# Designing a nanobody against a DUF4160 protein

The target is a DUF4160 domain-containing protein from Selenomonadaceae, possibly a single domain of it.

Target sequence: MPNALIQYMGYLIYFWGGDGSEPVHVHVSKSKQKNATKFWVTSEGIELANDTGSVDKKDMKAILAYLRANRESIIMSWVEFFGKAELKR

Starting nanobody, numbered sequentially along the chain: EVQLLESGGGEVQPGGSLRLSCAASGFTFSDYYMSWYRQAPGKQREWVSTIKPDGGTNYAESVKGRFTISRDNAKNTLYLQMSSLRAEDTAVYYCATFKEEDGVVSFRPNYYWGQGTLVTVKP

Backbone model:
């Protein structure tokens, strides 16, 4: 079975394998795409970094809540793949 | 279809060394991330180390400088060389694998898991 991306409300939540030099973040979109809405994982929570419209306005509150609830899992995955994690303040 | 079989576990004195192996089949080994995880009794499974398809390696802070992950793509085998073993390294060690999809990684990838091999570091 190939590694499947986790979906929430039809959204994929992911990071690019080349992003390891950046602070911890995720991209959210309904399909893998280069220009997806990005969220920083901060020392206190989740912060919208760049809104490209890949997350519908009506879904944004729920997406943020989901990312906040999974903040530790995101960080752990990042460390596993990149060997270190830096959080944006 | 995907099979991962760990071996090399056993009892060892503090400060000792062990080499774990994971024989893999059912997938194109060289395309996959390979990881070691461990689970001590009563604890959650914790990540130990990962080796990427390109050979890059990452380690949990608790094992840096003591453990070395490696792979032999010709033999479809993953290794973990453990040295300077301590009582807290006692655990069942699991081999796991996943593949990037089009350059992306899920924050919670679906791993394939082996059955585990027991490492006991005696007091």
């Amino acid at each position: 079975m190939p590694n499947a991306l986790i979906q929430y409300m039809g959204y994929l939540i992911y990071f690019w394998g080349g992003d390891g030099s950046e602070p911890v973040h995720v991209h959210v979109s309904k399909s893998k795409q280069k220009n997806a809405t990005k969220f920083w994982v901060t020392s206190e929570g989740i912060e919208l970094a760049n809104d490209t419209g890949s997350v519908d306005k009506k879904d944004m509150k729920a997406i943020l809540a989901y990312l906040r609830a999974n903040r530790e899992s995101i960080i752990m995955s990042w460390v596993e793949f990149f060997g270190k994690a830096e959080l944006k303040r | 279809e995907v099979q991962l079989l760990e071996s090399g576990g056993g009892e060892v004195q503090p400060g000792g060394s062990l080499r774990l192996s994971c024989a893999a089949s059912g997938f194109t080994f060289s395309d996959y991330y390979m990881s070691w995880y461990r689970q001590a009794p009563g604890k959650q499974r914790e990540w130990v180390s990962t080796i990427k398809p390109d050979g890059g390696t990452n380690y949990a802070e608790s094992v840096k400088g003591r453990f070395t992950i490696s792979r032999d793509n010709a033999k479809n085998t993953l290794y973990l060389q453990m040295s300077s073993l301590r009582a807290e390294d006692t655990a069942v060690y699991y081999c796991a694998t996943f593949k990037e999809e089009d350059g992306v990684v899920s924050f919670r990838p679906n791993y394939y898991w082996g059955q585990g091999t027991l490492v006991t570091v005696k007091p």

All structures and outcomes described here are computed predictions that no measurement has verified.

## Trial 1. Thr50Asp

Thr50Asp, in the binder's CDR2, seems to hurt predicted binding. It turns a small neutral side chain into a charged one, but neither version can be placed reliably on the target, so no contact explains the loss. The starting design remains the template, the best design so far, on which each new change is made.

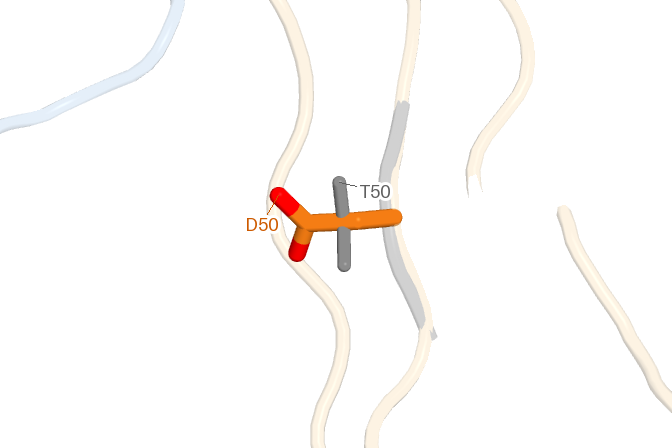
Thr50Asp, with the old binder laid onto the new pose, the old side chain gray and the new one orange; target residues, blue in close-ups, are too distant to be drawn here. The close-ups each come from a single predicted structure, whose polar contacts are dashed; some don't hold up in repeat predictions, and the text doesn't count them.

## Trial 2. Phe98Val and Ser106Ile

If Phe98Val and Ser106Ile are made together in CDR3, binding is predicted to be poorer. The loop loses an aromatic ring and trades a hydroxyl for a branched hydrocarbon. The binding mode stays uncertain, and the pair is discarded with neither change singled out.

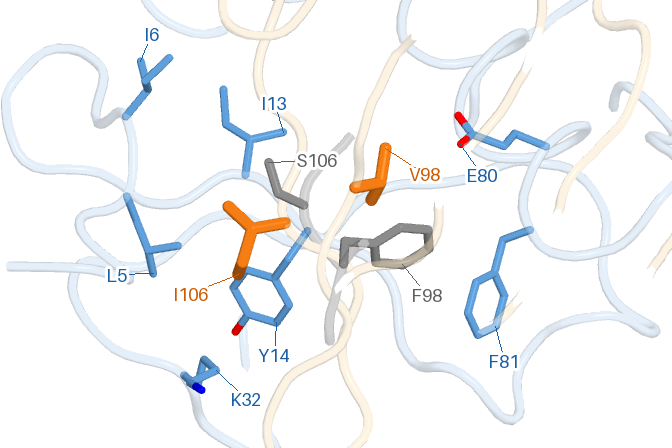
Phe98Val and Ser106Ile, with target residues including Ile13, Tyr14, Lys32, Glu80 and Phe81.

## Trial 3. Asn58Tyr

Following Asn58Tyr in CDR2, the modelled complex is less stable. Replacing a small amide with a large ring offers more surface to bury, yet no dependable interface emerges. The template keeps Asn58.

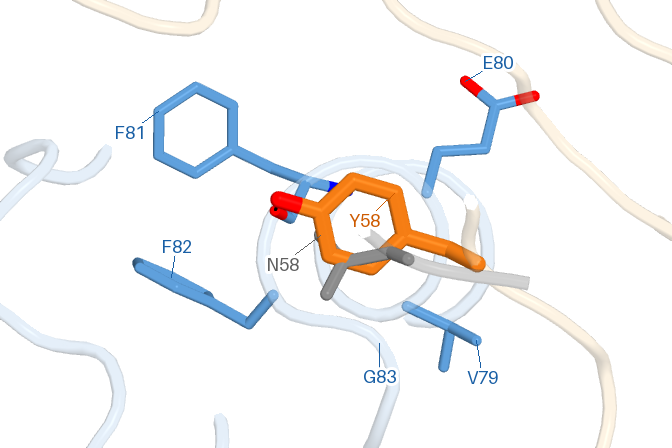
Asn58Tyr, with target residues Val79 through Gly83.

## Trial 4. Gly103Leu and Tyr111His

The effect of Gly103Leu and Tyr111His on predicted binding is negative. Leucine restricts the CDR3 backbone more than glycine does, and histidine offers a smaller ring than tyrosine. Without a trustworthy pose the cause is unknown, and both changes are dropped.

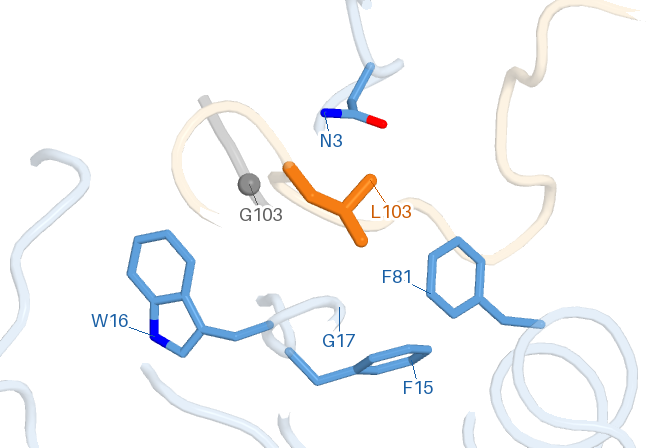
Gly103Leu, with target residues Asn3, Phe15, Trp16, Gly17 and Phe81.

## Trial 5. Asp102Ile and Phe107Tyr

Asp102Ile with Phe107Tyr gives a worse predicted binder. The first removes a negative charge from CDR3, and the second adds a hydroxyl to a nonpolar ring. There are no reliable contacts to interpret, and the template stands.

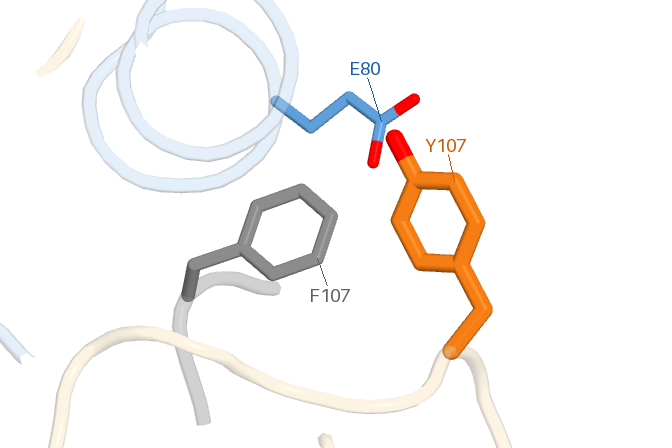
Phe107Tyr, with the old binder laid onto the new pose and target Glu80 drawn.

## Trial 6. Gly103Glu

Gly103Glu appears to weaken binding in the model. It adds a fourth acidic residue directly after the binder's Glu100, Glu101 and Asp102 while reducing backbone freedom. Either could be a burden, but the placement is too uncertain to tell. Gly103 stays.

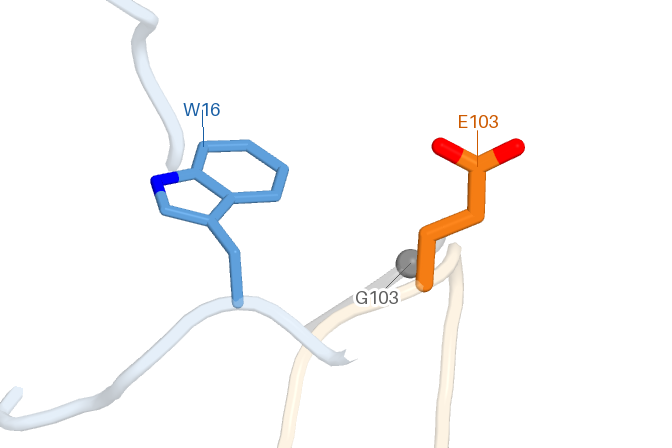
Gly103Glu, with target Trp16.

## Trial 7. Phe98Val

If Phe98Val is made alone, binding is expected to be poorer. Exchanging this CDR3 ring for a short branched side chain is therefore unfavorable even without Ser106Ile, although the unresolved pose hides the reason. The starting design is still the template.

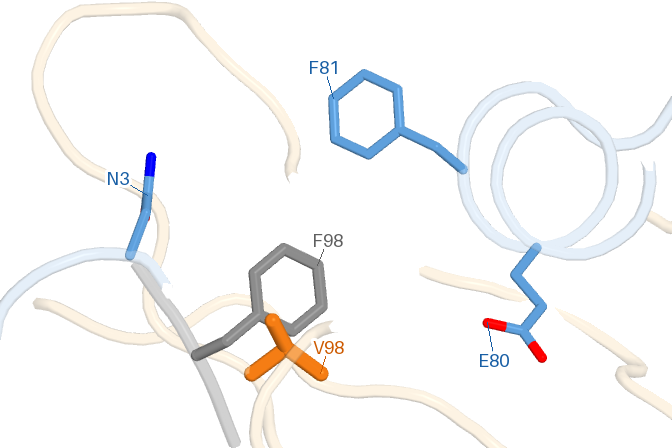
Phe98Val, with target residues Asn3, Glu80 and Phe81.

## Trial 8. Val104Ser

Following Val104Ser in CDR3, the complex is predicted to be more stable, and the nanobody now takes a well-defined position. Its Ser104 lies against target Trp16 and Lys32 and forms a hydrogen bond with the lysine. A valine side chain cannot make such a bond, which suggests that the hydroxyl helps locate the loop. This design becomes the template.

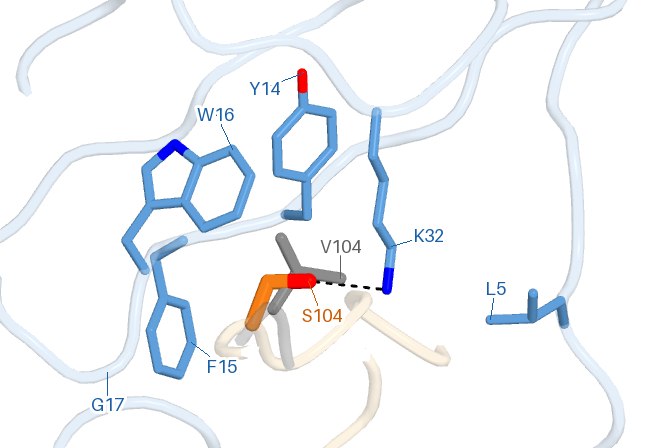
Val104Ser, with target residues including Tyr14, Phe15, Trp16 and Lys32.

## Trial 9. Phe98Leu and Gly103Tyr

The effect of Phe98Leu and Gly103Tyr on computed binding is strongly negative. In the template, binder Phe98 rests on target Glu80 and Phe81, while binder Gly103 makes a main-chain hydrogen bond with the backbone of target Gly17. The variant loses this defined pose. Removing the flat ring, crowding the glycine site or both could be responsible, and neither change is kept.

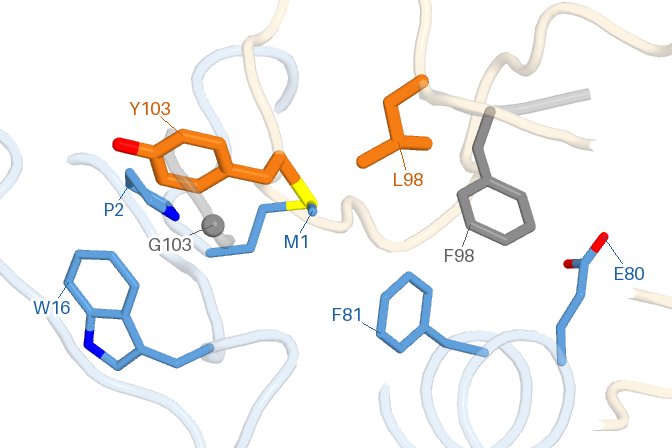
Phe98Leu and Gly103Tyr, with target residues Met1, Pro2, Trp16, Glu80 and Phe81.

## Trial 10. Phe98Val and Ser104Ile

Phe98Val with Ser104Ile yields a much worse binder in the model, one that can no longer be placed with confidence. The pair removes both the ring that meets target Glu80 and Phe81 and the hydroxyl beside target Lys32. Each loss plausibly contributes, but their shares cannot be separated. The template is unchanged.

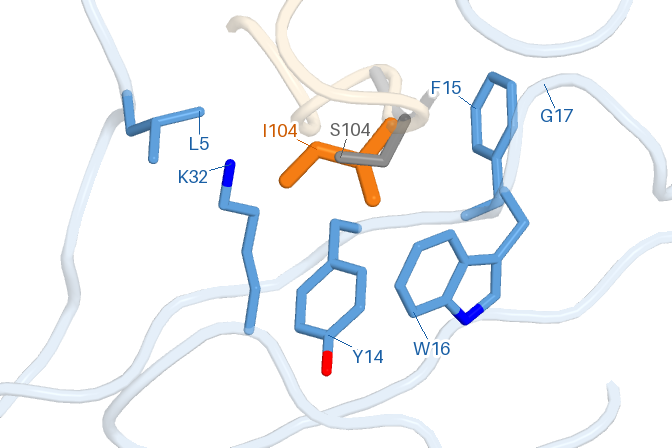
Ser104Ile, with target residues including Tyr14, Trp16 and Lys32.

## Trial 11. Tyr33Leu and Val105Leu

Tyr33Leu in CDR1 and Val105Leu in CDR3 together seem to hurt predicted binding severely. Both original residues touch target Phe81, and Val105 also meets target Phe15 through packing and a hydrogen bond between backbones. With the two leucines, the pose becomes uncertain. Since leucine is also hydrophobic, shape probably matters at one or both sites. The pair is rejected.

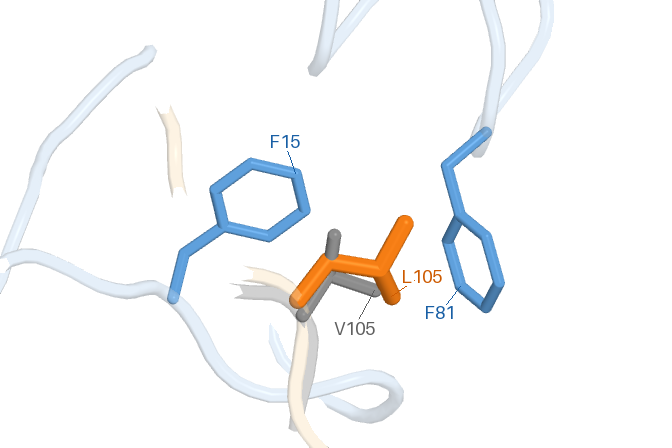
Val105Leu, with target residues Phe15 and Phe81.

## Trial 12. Phe98Ile

If Phe98Ile is made, modelled binding is poorer. The binder's packing against target Glu80 and Phe81 gives way to an ill-defined arrangement. Valine is also unfavorable here on its own, so the site appears to prefer a broad aromatic face to a branched aliphatic group. Phe98 is retained.

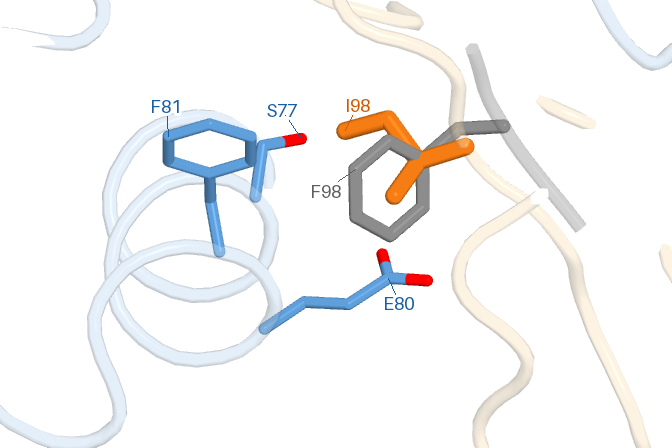
Phe98Ile, with target residues Ser77, Glu80 and Phe81.

## Trial 13. Asn58Ala

Following Asn58Ala, the predicted complex is less stable. Binder Asn58 touches target Gly83, just past the end of a helix, whereas the alanine variant has no settled pose. A methyl group may be too short to keep this contact. Bulk alone is unlikely to be the answer, given the result for tyrosine in the starting design. Asn58 stays.

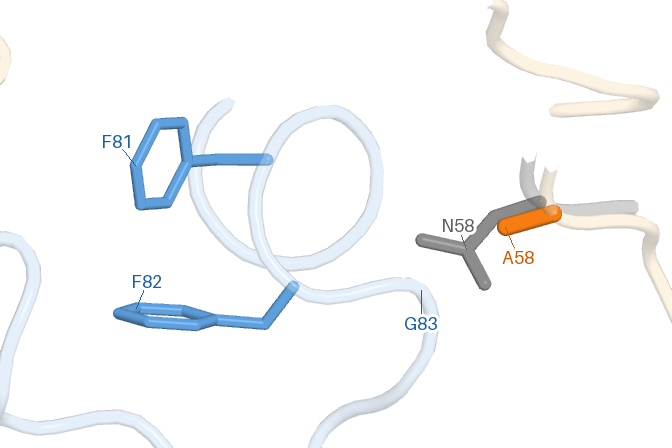
Asn58Ala, with target residues Phe81, Phe82 and Gly83.

## Trial 14. Phe98Leu and Arg108Ser

The effect of Phe98Leu and Arg108Ser on predicted binding is sharply negative. In the template these CDR3 residues reach different parts of the target, with Phe98 on the helical Glu80 and Phe81 and Arg108 on Asn3 near the amino terminus. With both side chains smaller, no reliable pose remains, perhaps because two supports weaken at once. Neither change is carried forward.

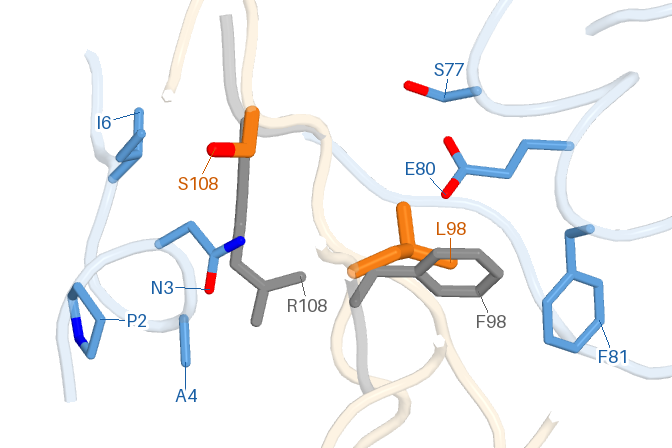
Phe98Leu and Arg108Ser, with target residues including Asn3, Ile6, Glu80 and Phe81.

## Trial 15. Thr97Phe

Thr97Phe, at the start of CDR3, produces a far better predicted binder. Threonine and phenylalanine both contact target Pro2, so the gain does not come with a new partner for this position. Aromatic rings often stack well against proline, and a broader, closer fit is a reasonable explanation. The template now carries Phe97 as well as Ser104.

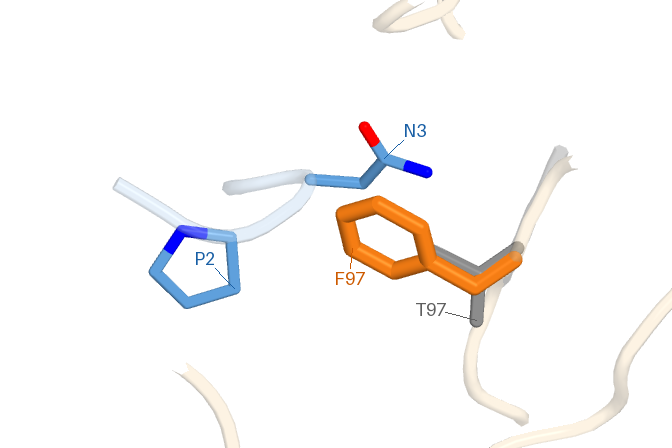
Thr97Phe, with target residues Pro2 and Asn3.

## Trial 16. Val105Phe

Val105Phe appears to damage binding badly in the model. Binder Val105 nestles against target Phe15 and Phe81 while its backbone bonds to that of Phe15, and the change leaves the binding mode undefined. A further ring probably cannot fit without pushing the two backbones apart. The template keeps Val105.

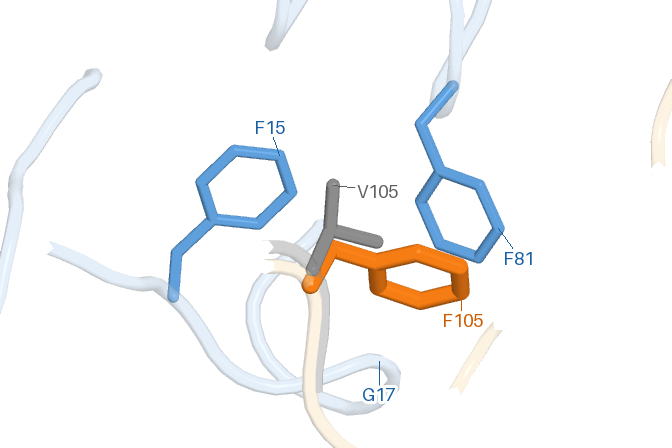
Val105Phe, with target residues Phe15, Gly17 and Phe81.

## Trial 17. Phe97Ile

If Phe97Ile is made, binding is expected to be much poorer. Isoleucine still reaches target Pro2, so the mere presence of that contact does not explain the difference. Polar threonine and nonpolar isoleucine both fall well short of phenylalanine, which points to the size or flatness of the ring more than to hydrophobicity alone. Phe97 is retained.

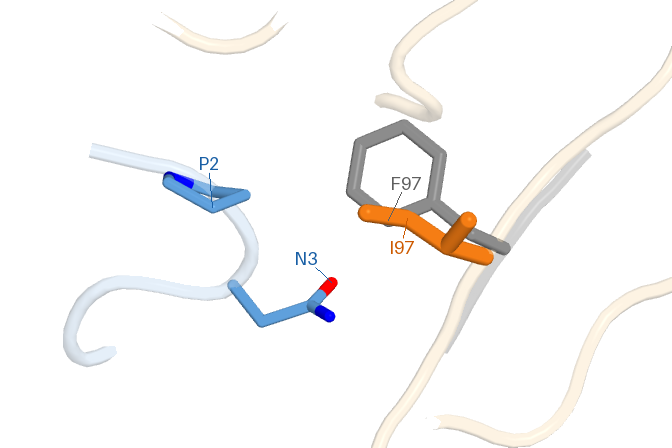
Phe97Ile, with target residues Pro2 and Asn3.

## Trial 18. Asp54Gly and Ser106Val

Following Asp54Gly in CDR2 and Ser106Val in CDR3, the modelled complex is more stable. Binder position 54 has no persistent contact with the target in either form. Ser106 touches target Leu5 and hydrogen-bonds to Lys32, whereas Val106 only grazes target Ile6, Leu12, Ile13, Tyr14 and Lys32. Meanwhile, binder Glu101 gains a backbone hydrogen bond to that lysine.

Valine may suit these largely nonpolar surroundings, with the new bond offsetting the lost one. Glycine could also help indirectly by removing a charge or relaxing CDR2, so the credit belongs to the pair. Both changes enter the template.

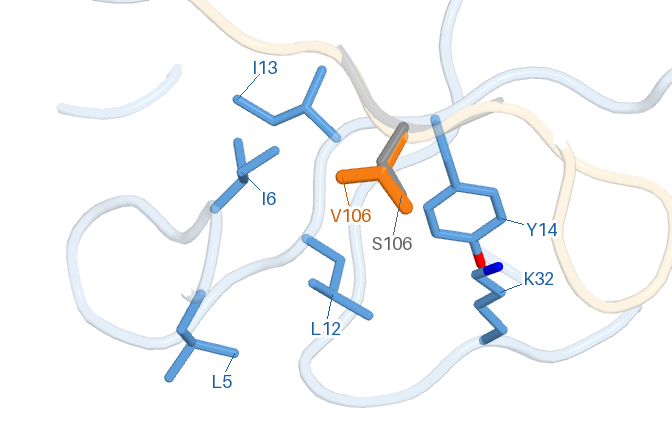
Ser106Val, with target residues Leu5, Ile6, Leu12, Ile13, Tyr14 and Lys32.

## Trial 19. Ser104Thr

The effect of Ser104Thr on predicted binding is roughly neutral. Threonine preserves the contacts with target Trp16 and Lys32, including the hydrogen bond, and also reaches target Tyr14. Binder Asp102 gains a salt bridge to Lys32 as well, yet these additions bring no clear benefit. Threonine resembles the original valine in shape but performs like serine, which suggests that the hydroxyl is the useful feature. The template keeps Ser104.

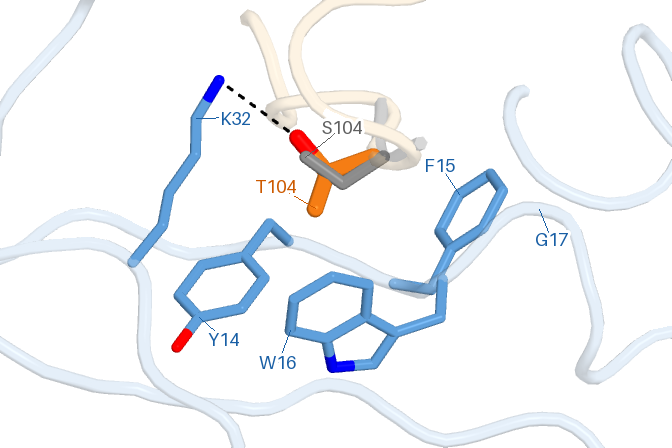
Ser104Thr, with target residues Tyr14, Phe15, Trp16, Gly17 and Lys32.

## The resulting design

The best design comes from trial 18 and carries Asp54Gly, Thr97Phe, Val104Ser and Ser106Val. It is predicted to bind far better than the starting nanobody, with a confidently modelled interface.

Final sequence: EVQLLESGGGEVQPGGSLRLSCAASGFTFSDYYMSWYRQAPGKQREWVSTIKPGGGTNYAESVKGRFTISRDNAKNTLYLQMSSLRAEDTAVYYCAFFKEEDGSVVFRPNYYWGQGTLVTVKP

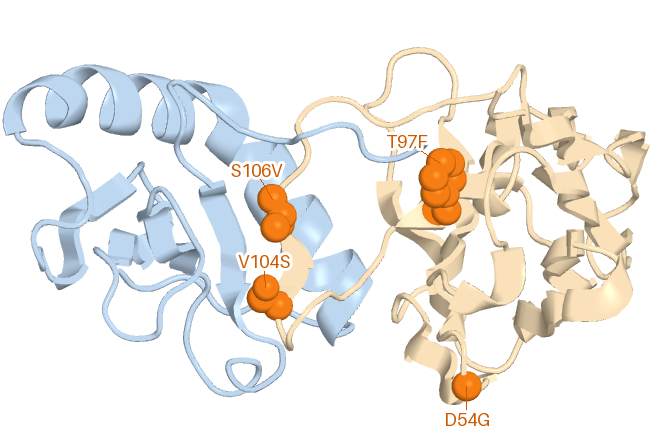
The whole final complex, with the target pale blue, the binder pale orange and the side chains that differ from the start shown as orange spheres.

## What this target wants from a binder

The predictions favor a CDR3 that runs alongside a target strand and the loop following it. Binder Gly103, Val105 and Phe107 pair through their backbones with target Gly17, Phe15 and Ile13, respectively. Along this stretch, the preferred side chains are a small hydroxyl-bearing one at position 104, next to target Lys32, and a compact hydrophobic one at 105. Valine at 106 is favored in combination with glycine at 54, though neither is tested alone.

They also favor aromatic rings at the start of CDR3, with binder Phe97 against target Pro2 and binder Phe98 against target Glu80 and Phe81. That helical patch is a hub of the modelled interface. Target Glu80 takes hydrogen bonds from binder Ser35, Tyr37 and Tyr111, another to its backbone from Thr50, and a salt bridge from Arg108. Nearby, binder Tyr33 helps cover target Phe81, while binder Trp47 and Asn58 meet target Gly83. Several of these roles rest on the modelled structure alone.

The predictions argue against branched aliphatic replacements for the rings at binder positions 97 and 98, a bulky ring at 105, and a purely nonpolar side chain at 104. Aspartate at 50 and alanine or tyrosine at 58 are also disfavored. Every design that replaces Gly103 fares worse, although only glutamate is tested there by itself. Overall, the predictions favor side chains matched in shape and polarity to their sites, and extra contacts do not by themselves improve a design.